The target was a VOC domain-containing protein: MKTNIQYTFHHFGIPLQDGAQEGVFSASAGMYTTDNPGKFRVQWHRFTDDSPLHPLLKTVPHVAFKVDDLQQAIEGEEVILGPYEPVDDYFVAVINDAGVPIELIQTGLSDEELWARARSGQGSLYRDAQA

The starting binder was a nanobody, numbered sequentially along its chain: QVQLVESGGGLVQAGGSLRLSCTASGRTSNLRTMAWFRQAPGKEREFLATVSLRRGITYYMDSVKGRFTISRDKGKNTVYLQMDSLKPEDTAVYYCTAWRRGSIVPDYWGQGTQVTVSS

Modelled complex:
């Protein structure tokens, strides 16, 4: 981790291989996501056979951190997804840190705003038409 | 359906500059991110730089940071890649890509434009 960047835990993502088509579907990623409606910020992901995502994202749990400077956070890292803006004012990249996918998030949105969708049954942060 | 068309590629000497353009047409109102990739012969596609269409915020990979600049025409469906201090290692086909709102991977790819940097 970079010593001059603030890293704040955001959520944990767990890939599942059970074949269930459960949760909010992202056609572009070939991925279903269910969010924990309870106390802890956990997402579960299930993938279609043709999902174009990097194999690590489909097989290894990822940890997501909010960062105050995404450009600096990805410097020198092996970036396996992004950077891109799936939701307005929410910028994401995923890096491979020694075999672990680390999601890095730069956003002006509060955790309350982002996670409220899971608690209301709205599902994934990546749903189309969120603006 | 969106079409992306790249232009501006060509042959240039090492240390030189080129400016690539990419124009999006079709149903472009839900595009949020555009980016440049490249692919050298025998290598995998390499992500280079991205720009947020609404905010103009940019990100660069290490291989091009400080040498390449991505920008967009606010209010138009065009992005640019200004490539300075070019090296023979920059020789590749350069692709424009775009993400719709909510997409995790690029939805659209251009046909590519060849850049060749001679030593």
């Amino acid at each position: 981790m970079k010593t001059n960047i603030q890293y704040t835990f955001h959520h944990f993502g767990i890939p599942l291989q059970d074949g269930a088509q459960e949760g909010v579907f992202s056609a572009s990623a070939g991925m279903y996501t269910t969010d924990n409606p309870g106390k802890f910020r956990v997402q579960w992901h299930r993938f279609t056979d043709d999902s174009p995502l990097h194999p690590l994202l489909k097989t290894v749990p990822h940890v997501a951190f909010k960062v105050d400077d995404l450009q600096q956070a990805i410097e020198g890292e092996e970036v396996i997804l992004g950077p891109y803006e799936p939701v307005d004012d929410y910028f994401v990249a995923v890096i491979n840190d020694a075999g672990v996918p680390i999601e890095l998030i730069q956003t002006g949105l509060s955790d309350e705003e982002l996670w409220a969708r899971a608690r209301s049954g709205q599902g994934s942060l990546y749903r189309d038409a969120q603006a | 359906q969106v079409q992306l068309v790249e232009s501006g590629g060509g042959l240039v000497q090492a240390g030189g500059s080129l400016r690539l353009s990419c124009t999006a047409s079709g149903r472009t109102s839900n595009l949020r991110t555009m980016a440049w990739f490249r692919q050298a012969p025998g290598k995998e596609r390499e992500f280079l730089a991205t720009v947020s269409l609404r905010r103009g915020i940019t990100y660069y990979m290490d291989s091009v940071k400080g040498r390449f600049t991505i920008s967009r025409d606010k209010g138009k469906n065009t992005v640019y890649l200004q490539m300075d201090s070019l090296k023979p290692e920059d020789t590749a086909v350069y692709y424009c890509t775009a993400w719709r709102r909510g997409s995790i991977v690029p939805d659209y790819w251009g046909q590519g434009t060849q850049v060749t940097v001679s030593s």

All structures and binding effects described here were computed, and would need experiments to confirm them.

The first candidate carried the binder edits Arg54Asp and Thr58Phe. Set against the starting design, its predicted binding was far inferior. Arg54, in CDR2, had formed a salt bridge with the target's Asp88, while Thr58 had only grazed the target's Gln71. The candidate could not be placed reliably on the target. Putting one carboxylate opposite another plausibly turned attraction into repulsion, although the phenylalanine may also have contributed.

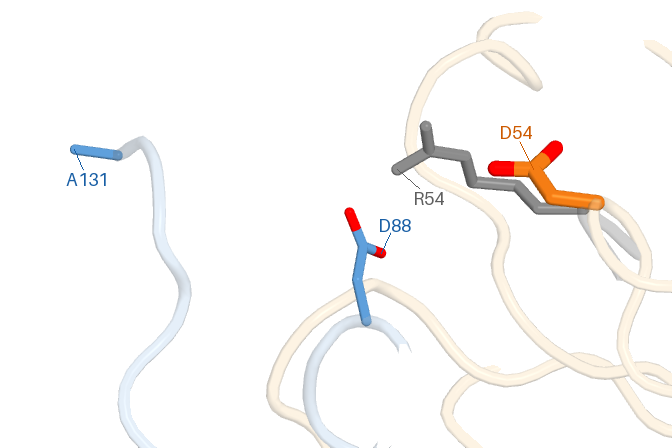
Arg54Asp is shown with the old side chain in gray, the new one in orange and the target's Asp88 and Ala131 in blue. In every panel, a dashed line is a polar contact in that particular model; the text counts only contacts that most of the models share.

Ser52His, Arg55His and Arg101Leu together were predicted to reduce affinity greatly. In CDR2, Ser52 had hydrogen-bonded to the target's Glu85 and Arg55 had paired with its Asp89; Arg101, in CDR3, had made only glancing contacts. No dependable complex emerged. Histidine is much larger than serine and mostly uncharged, so crowding and lost attraction were both possible causes.

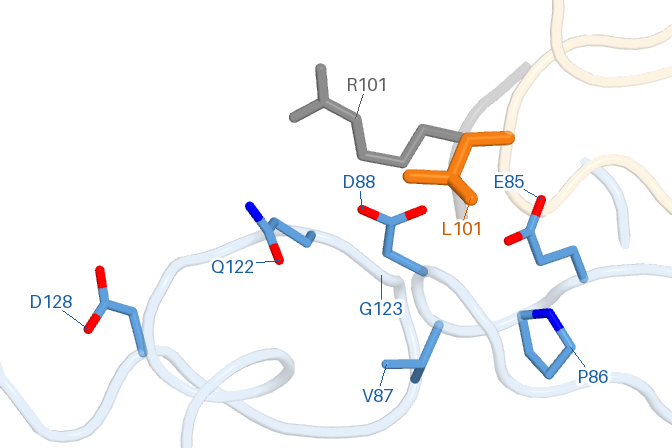
Arg101Leu is shown with target residues including Pro86, Val87 and Asp128.

Relative to the starting design, Thr50Gly, Arg101Asp and Asp107Ser made the nanobody a poorer predicted binder. Thr50, in CDR2, had rested against the target's Pro83, a contact that glycine gave up. Asp101 remained peripheral, and position 107 had no lasting contact in either form. The binder's Phe47 also lost its packing against the target's Gly82, suggesting a looser fit along this loop despite added contacts with the target's Val87 and Asp88.

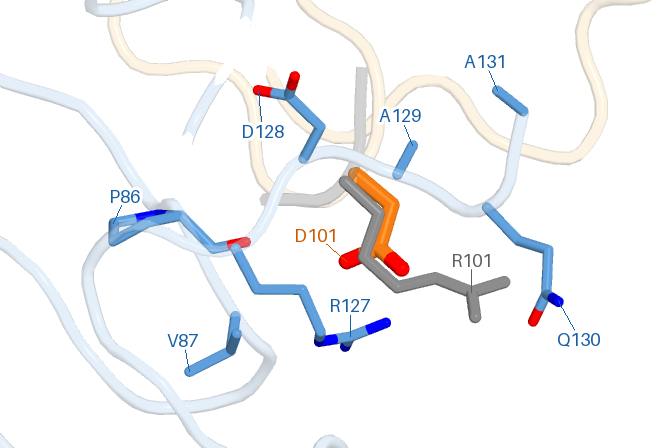
Arg101Asp is shown with target residues including Pro86, Arg127 and Asp128.

With Thr50Tyr, Arg101Tyr and Ser103Asp, the modelled interaction suffered badly. Ser103, in CDR3, had brushed the target's Ser28 and Tyr84, but the new contacts could not be established. A tyrosine may have been too large for the space Thr50 occupied beside the target's Pro83, and a more negative CDR3 may have suited this acidic surface poorly.

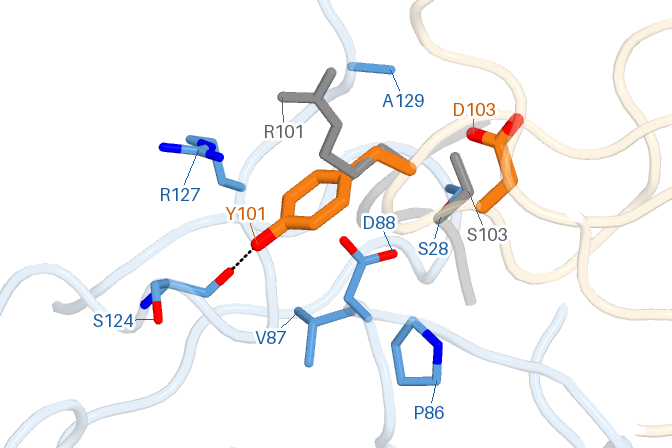
Arg101Tyr and Ser103Asp are shown with target residues including Ser28, Pro86 and Asp88.

The Gly102Leu and Ser103Ile candidate was compared with the starting design, and its computed binding was far inferior. Gly102, in CDR3, had formed a backbone-to-backbone hydrogen bond with the target's Pro86. No trustworthy pose was found after the edits. Glycine permits backbone shapes that other residues resist, so these bulkier replacements may have altered the loop.

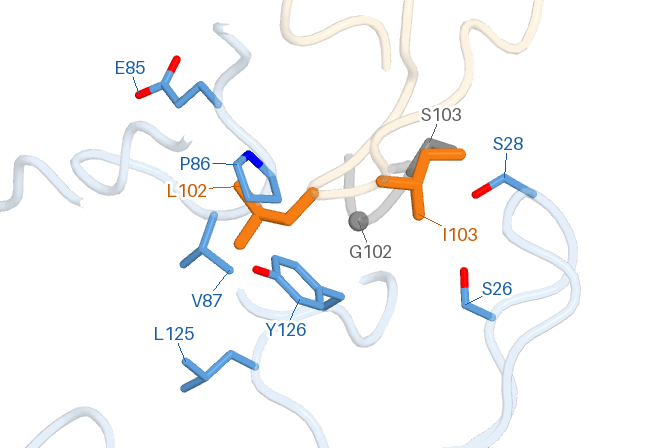
Gly102Leu and Ser103Ile are laid onto the earlier design's pose, with target residues including Ser28, Pro86 and Leu125.

Gly102Ser with Ile104Leu was, by prediction, a strongly affinity-reducing change. Ile104, in CDR3, had nestled against the target's Ala29, Leu81, Tyr84 and Tyr126 while its backbone hydrogen-bonded to the target's Ser28. Although both edits were chemically modest, the binding geometry became uncertain, suggesting that shape mattered here as well as hydrophobicity.

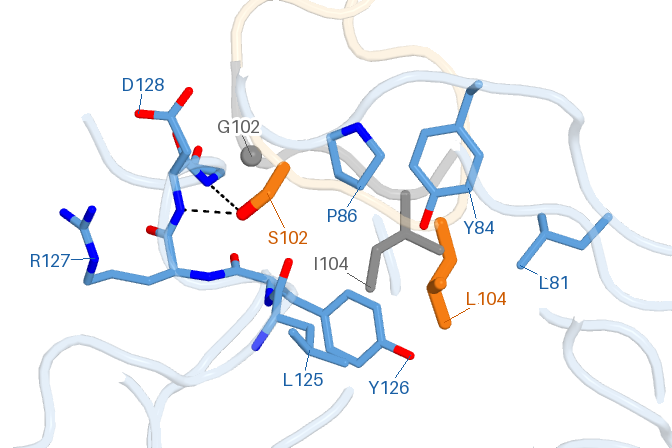
Ile104Leu and Gly102Ser are shown with target residues including Leu81, Tyr84 and Pro86.

Arg55Ile and Asp107Ser gave a poorer predicted binder than the starting design. Ile55 lay against the target's Phe91, and the former salt bridge to the target's Asp89 was gone. Position 107 again stayed out of steady contact. Neither the hydrophobic packing nor a new salt bridge from the binder's Arg54 to the target's Glu85 appeared to repay the cost of the edits.

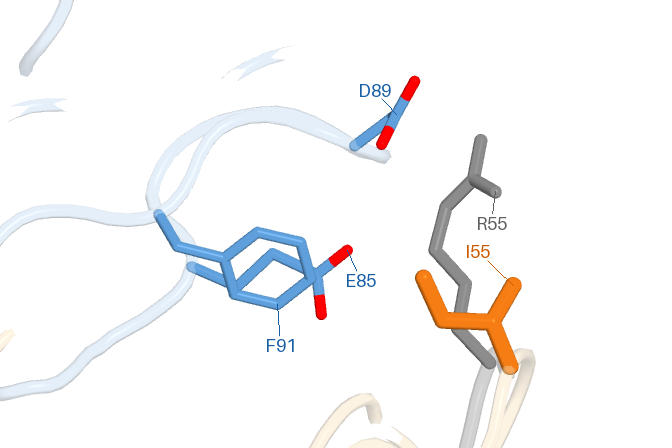
Arg55Ile is shown with the target's Glu85, Asp89 and Phe91.

When Thr33Ser, Ser103Phe and Ile104Thr were combined, the computed interaction suffered severely. Thr33, in CDR1, had only skimmed the target's Glu85, and Ser103 was also lightly engaged, leaving Ile104 with the most packing to lose. A smaller, more polar threonine may have covered its hydrophobic patch poorly, but without a reliable pose the cause remained open.

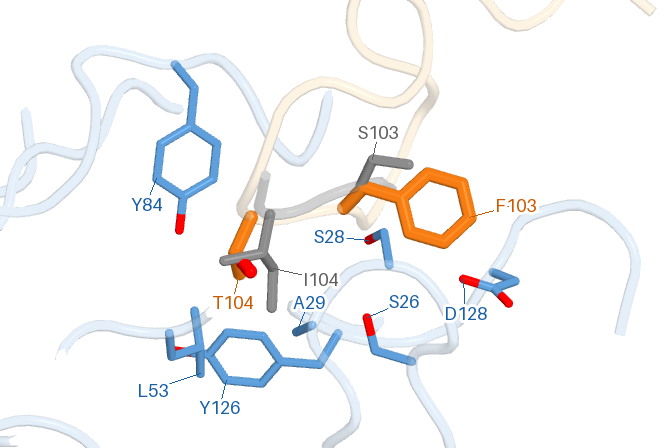
Ile104Thr and Ser103Phe are shown with target residues including Ser28, Ala29 and Tyr84.

The candidate bearing Arg32Phe, Ser52Gly and Gly102Asp was inferior to the starting design in predicted binding. In CDR1, Phe32 packed against the target's Val87 and Asp88 in place of arginine's salt bridge to Asp88. Gly52 lost serine's hydrogen bond to the target's Glu85. Asp102 kept the backbone bond to the target's Pro86 and reached its Leu125. Removing a positive charge while adding a negative one near an acidic loop may have outweighed the new packing.

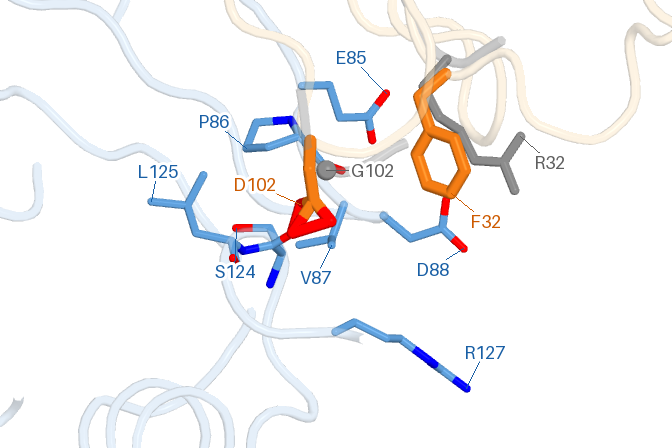
Gly102Asp and Arg32Phe are shown with target residues including Pro86, Val87, Asp88 and Leu125.

Thr50Trp, Tyr59Leu and Gly102Leu were computed to lower affinity sharply. Tyr59, in CDR2, had lain against the target's Leu70, Gln71, Pro83 and Phe91 and hydrogen-bonded to its Gln106. Leucine offers neither the broad ring nor the hydroxyl. No convincing complex was obtained, and added bulk at binder positions 50 and 102 could equally have been responsible.

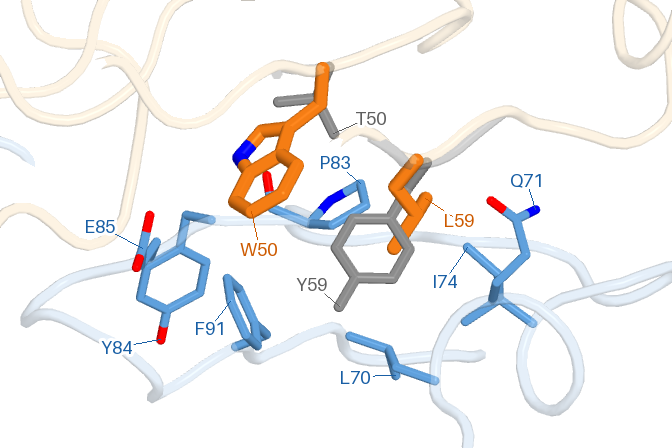
Tyr59Leu and Thr50Trp are shown with target residues including Leu70, Gln71, Pro83 and Phe91.

Relative to the starting design, Ser103Asn and Ile104Thr produced a poorer binder in the predictions. Asn103 settled against the target's Ser28. Thr104 kept the backbone hydrogen bond to that serine and still met the target's Leu81 and Tyr84, but no longer its Ala29 or Tyr126. This was consistent with threonine supplying too little nonpolar surface, although the binder's Tyr59 and Lys65 also lost contacts.

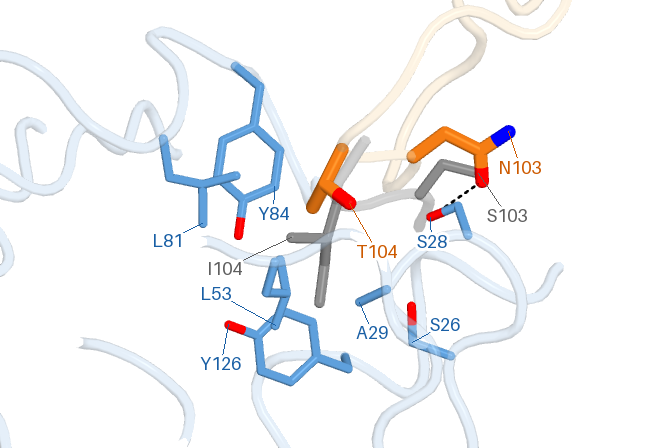
Ile104Thr and Ser103Asn are shown with target residues including Ser28, Ala29, Leu81 and Tyr84.

With Arg27Tyr, Arg32Gln and Arg55Thr, the predicted interaction benefited, and this candidate became the best design so far. Gln32 replaced the salt bridge to the target's Asp88 with a hydrogen bond. Thr55 gave up the pairing with the target's Asp89 and merely brushed its Phe91, while position 27, in CDR1, had no stable contact before or after. Elsewhere, the binder's Arg54 gained a salt bridge to the target's Glu85, and its Tyr59 lost the bond to the target's Gln106. These contacts did not readily explain the gain, but the arginines at 32 and 55 were evidently replaceable.

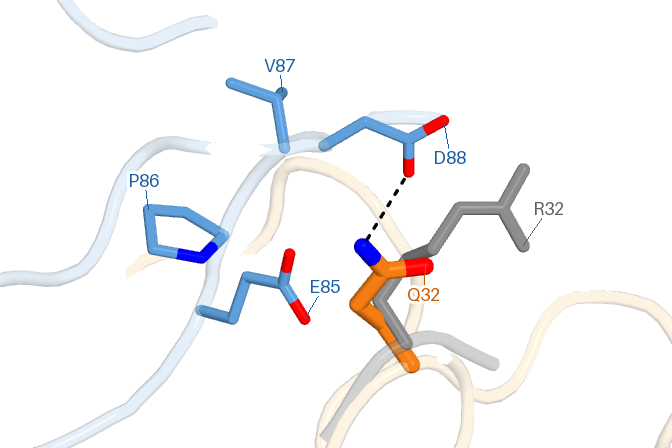
Arg32Gln is shown with the target's Glu85, Pro86, Val87 and Asp88.

Ser52Gly and Ile104Pro were then added. Set against the best design so far, this candidate had superior predicted binding, and both edits were carried forward with the previous three. Pro104 lost isoleucine's backbone hydrogen bonds and its contact with the target's Tyr126, but packed against the target's Ser28, Ala29, Leu53, Leu81 and Tyr84. Its nonpolar ring may have fitted this patch while stiffening CDR3. Gly52 surrendered the hydrogen bond to the target's Glu85, which gained one from the binder's Gln32. Ser52Gly had also appeared in a losing candidate, and neither edit was tested alone, so the credit belonged to the pair.

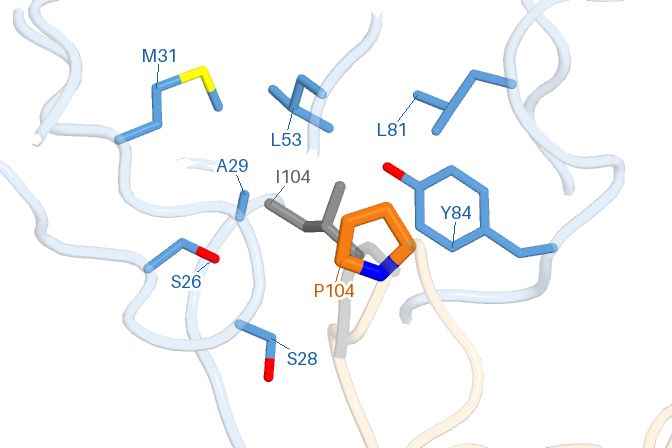
Ile104Pro is shown with target residues including Ser28, Ala29, Leu53, Leu81 and Tyr84.

On this new background, Arg54Phe, Tyr59Leu and Arg101Lys were predicted to reduce affinity greatly. In the parent, Arg54 had paired with the target's Asp88, Tyr59 had its broad packing and once more bonded to the target's Gln106, and Arg101 had leaned on the target's Gly123 and Ala129. The candidate had no well-defined pose. Losing the charge at 54 and the aromatic ring at 59 was a likely explanation, in keeping with earlier edits at both positions.

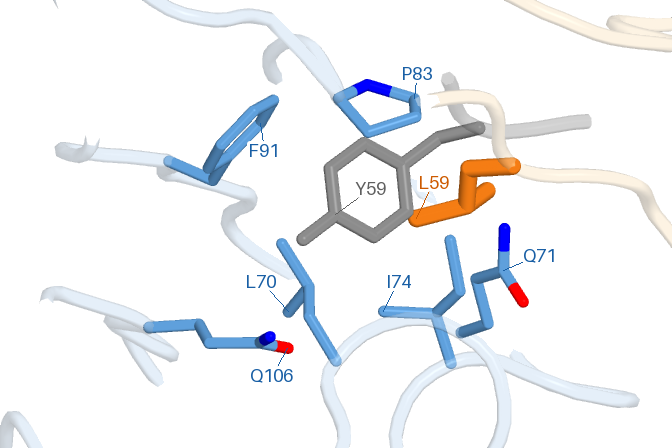
Tyr59Leu is shown with target residues including Leu70, Pro83, Phe91 and Gln106.

Relative to the best design so far, Tyr59Gly, Gly102Met and Pro104Ile made a far poorer predicted binder. The edits removed the ring that had lain against the target's Pro83 and Phe91, added bulk beside its Pro86, and withdrew proline from the patch around its Leu81. Any of these could have mattered, and the modelled complex was too uncertain to distinguish among them.

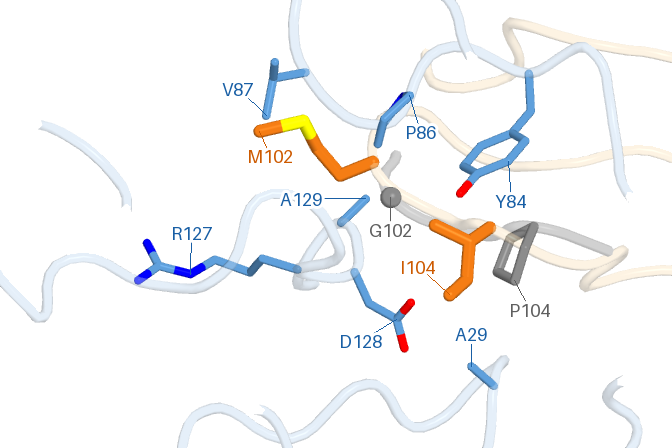
Pro104Ile and Gly102Met are shown with target residues including Ala29, Tyr84 and Pro86.

With Arg100Asn, Gly102Trp and Pro104Ile, the modelled interaction suffered heavily. Position 100, in CDR3, made no persistent contact in either form. Trp102 preserved the backbone bond to the target's Pro86 and added packing against its Val87, Gln122, Gly123 and Ala129. Ile104, however, lacked proline's contacts with the target's Ser28, Leu53 and Leu81, and the binder's Asp62 came close to the like-charged Glu75 of the target. The tryptophan's extra contacts apparently could not offset a poorer fit elsewhere.

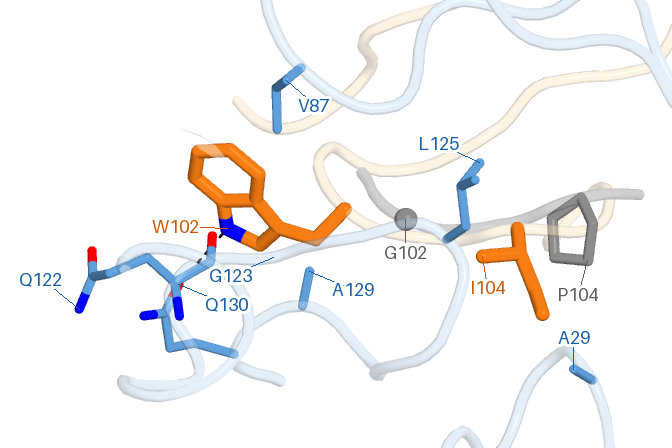
Pro104Ile and Gly102Trp are shown with target residues including Ala29, Val87, Gln122 and Leu125.

The Gly52Asp, Thr58Pro and Gly102Ser candidate was set against the best design so far, and its computed binding was far inferior. Gly52 had sat just within reach of the target's Glu85 and Phe91, so aspartate may have introduced repulsion. Pro58 could have distorted CDR2, and Ser102 could have changed the loop beside the target's Pro86. No reliable pose was available to check these possibilities.

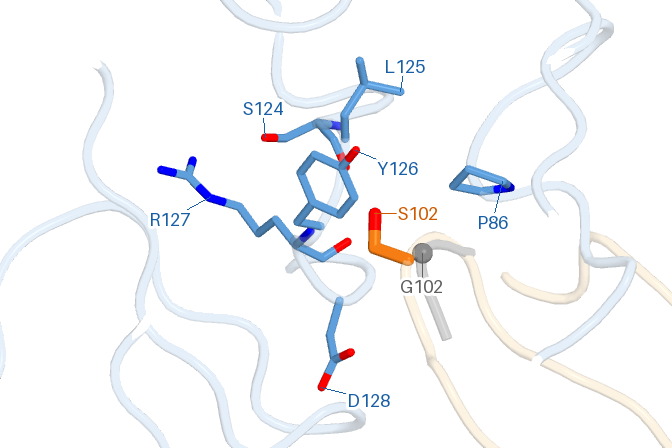
Gly102Ser is laid onto the earlier design's pose, with target residues including Pro86, Leu125 and Tyr126.

The best design overall therefore carried Arg27Tyr, Arg32Gln, Ser52Gly, Arg55Thr and Ile104Pro. Its predicted binding was far better than that of the starting design, and its interface was modelled with moderate confidence.

Its sequence was: QVQLVESGGGLVQAGGSLRLSCTASGYTSNLQTMAWFRQAPGKEREFLATVGLRTGITYYMDSVKGRFTISRDKGKNTVYLQMDSLKPEDTAVYYCTAWRRGSPVPDYWGQGTQVTVSS

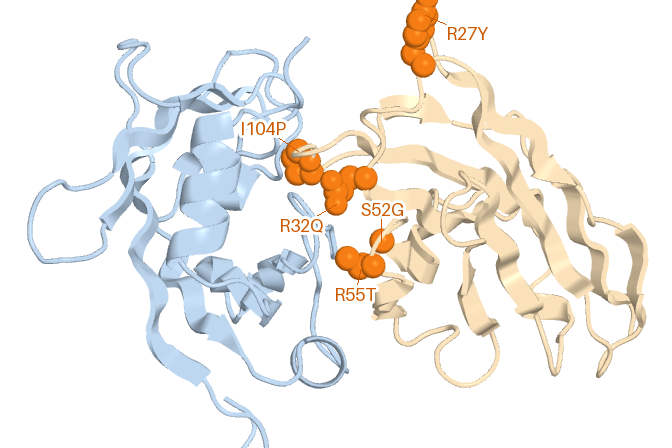
The whole final complex is shown with the target in pale blue, the binder in pale orange and the side chains that differ from the start as orange spheres.

The predictions favored a binder that followed the target from Leu81 to Phe91, meeting nonpolar residues with close packing and acidic ones with a positive charge or hydrogen-bond donors. At the acidic loop, the binder's Arg54 paired with the target's Asp88, Gln32 bonded to the target's Glu85 and Asp88, and Thr55 also bonded to that glutamate in the final model. Around the target's Pro83 and Phe91, the favored arrangement was the binder's aromatic Tyr59, supported by its Phe47, Thr50, Ile57 and Met61. The framework's Lys65 added a salt bridge to the target's Glu75, although no edit tested it. In CDR3, the predictions favored glycine at 102, bonded through its backbone to the target's Pro86, and a compact, nonpolar proline at 104 against the target's Ala29, Leu53, Leu81 and Tyr84.

They disfavored new acidic side chains near the target's Glu85 and Asp88, replacement of the binder's Arg54, Tyr59 or Gly102, large aromatic residues or glycine at position 50, and threonine at 104. Because every candidate combined several edits, these preferences remained inferences from recurring patterns.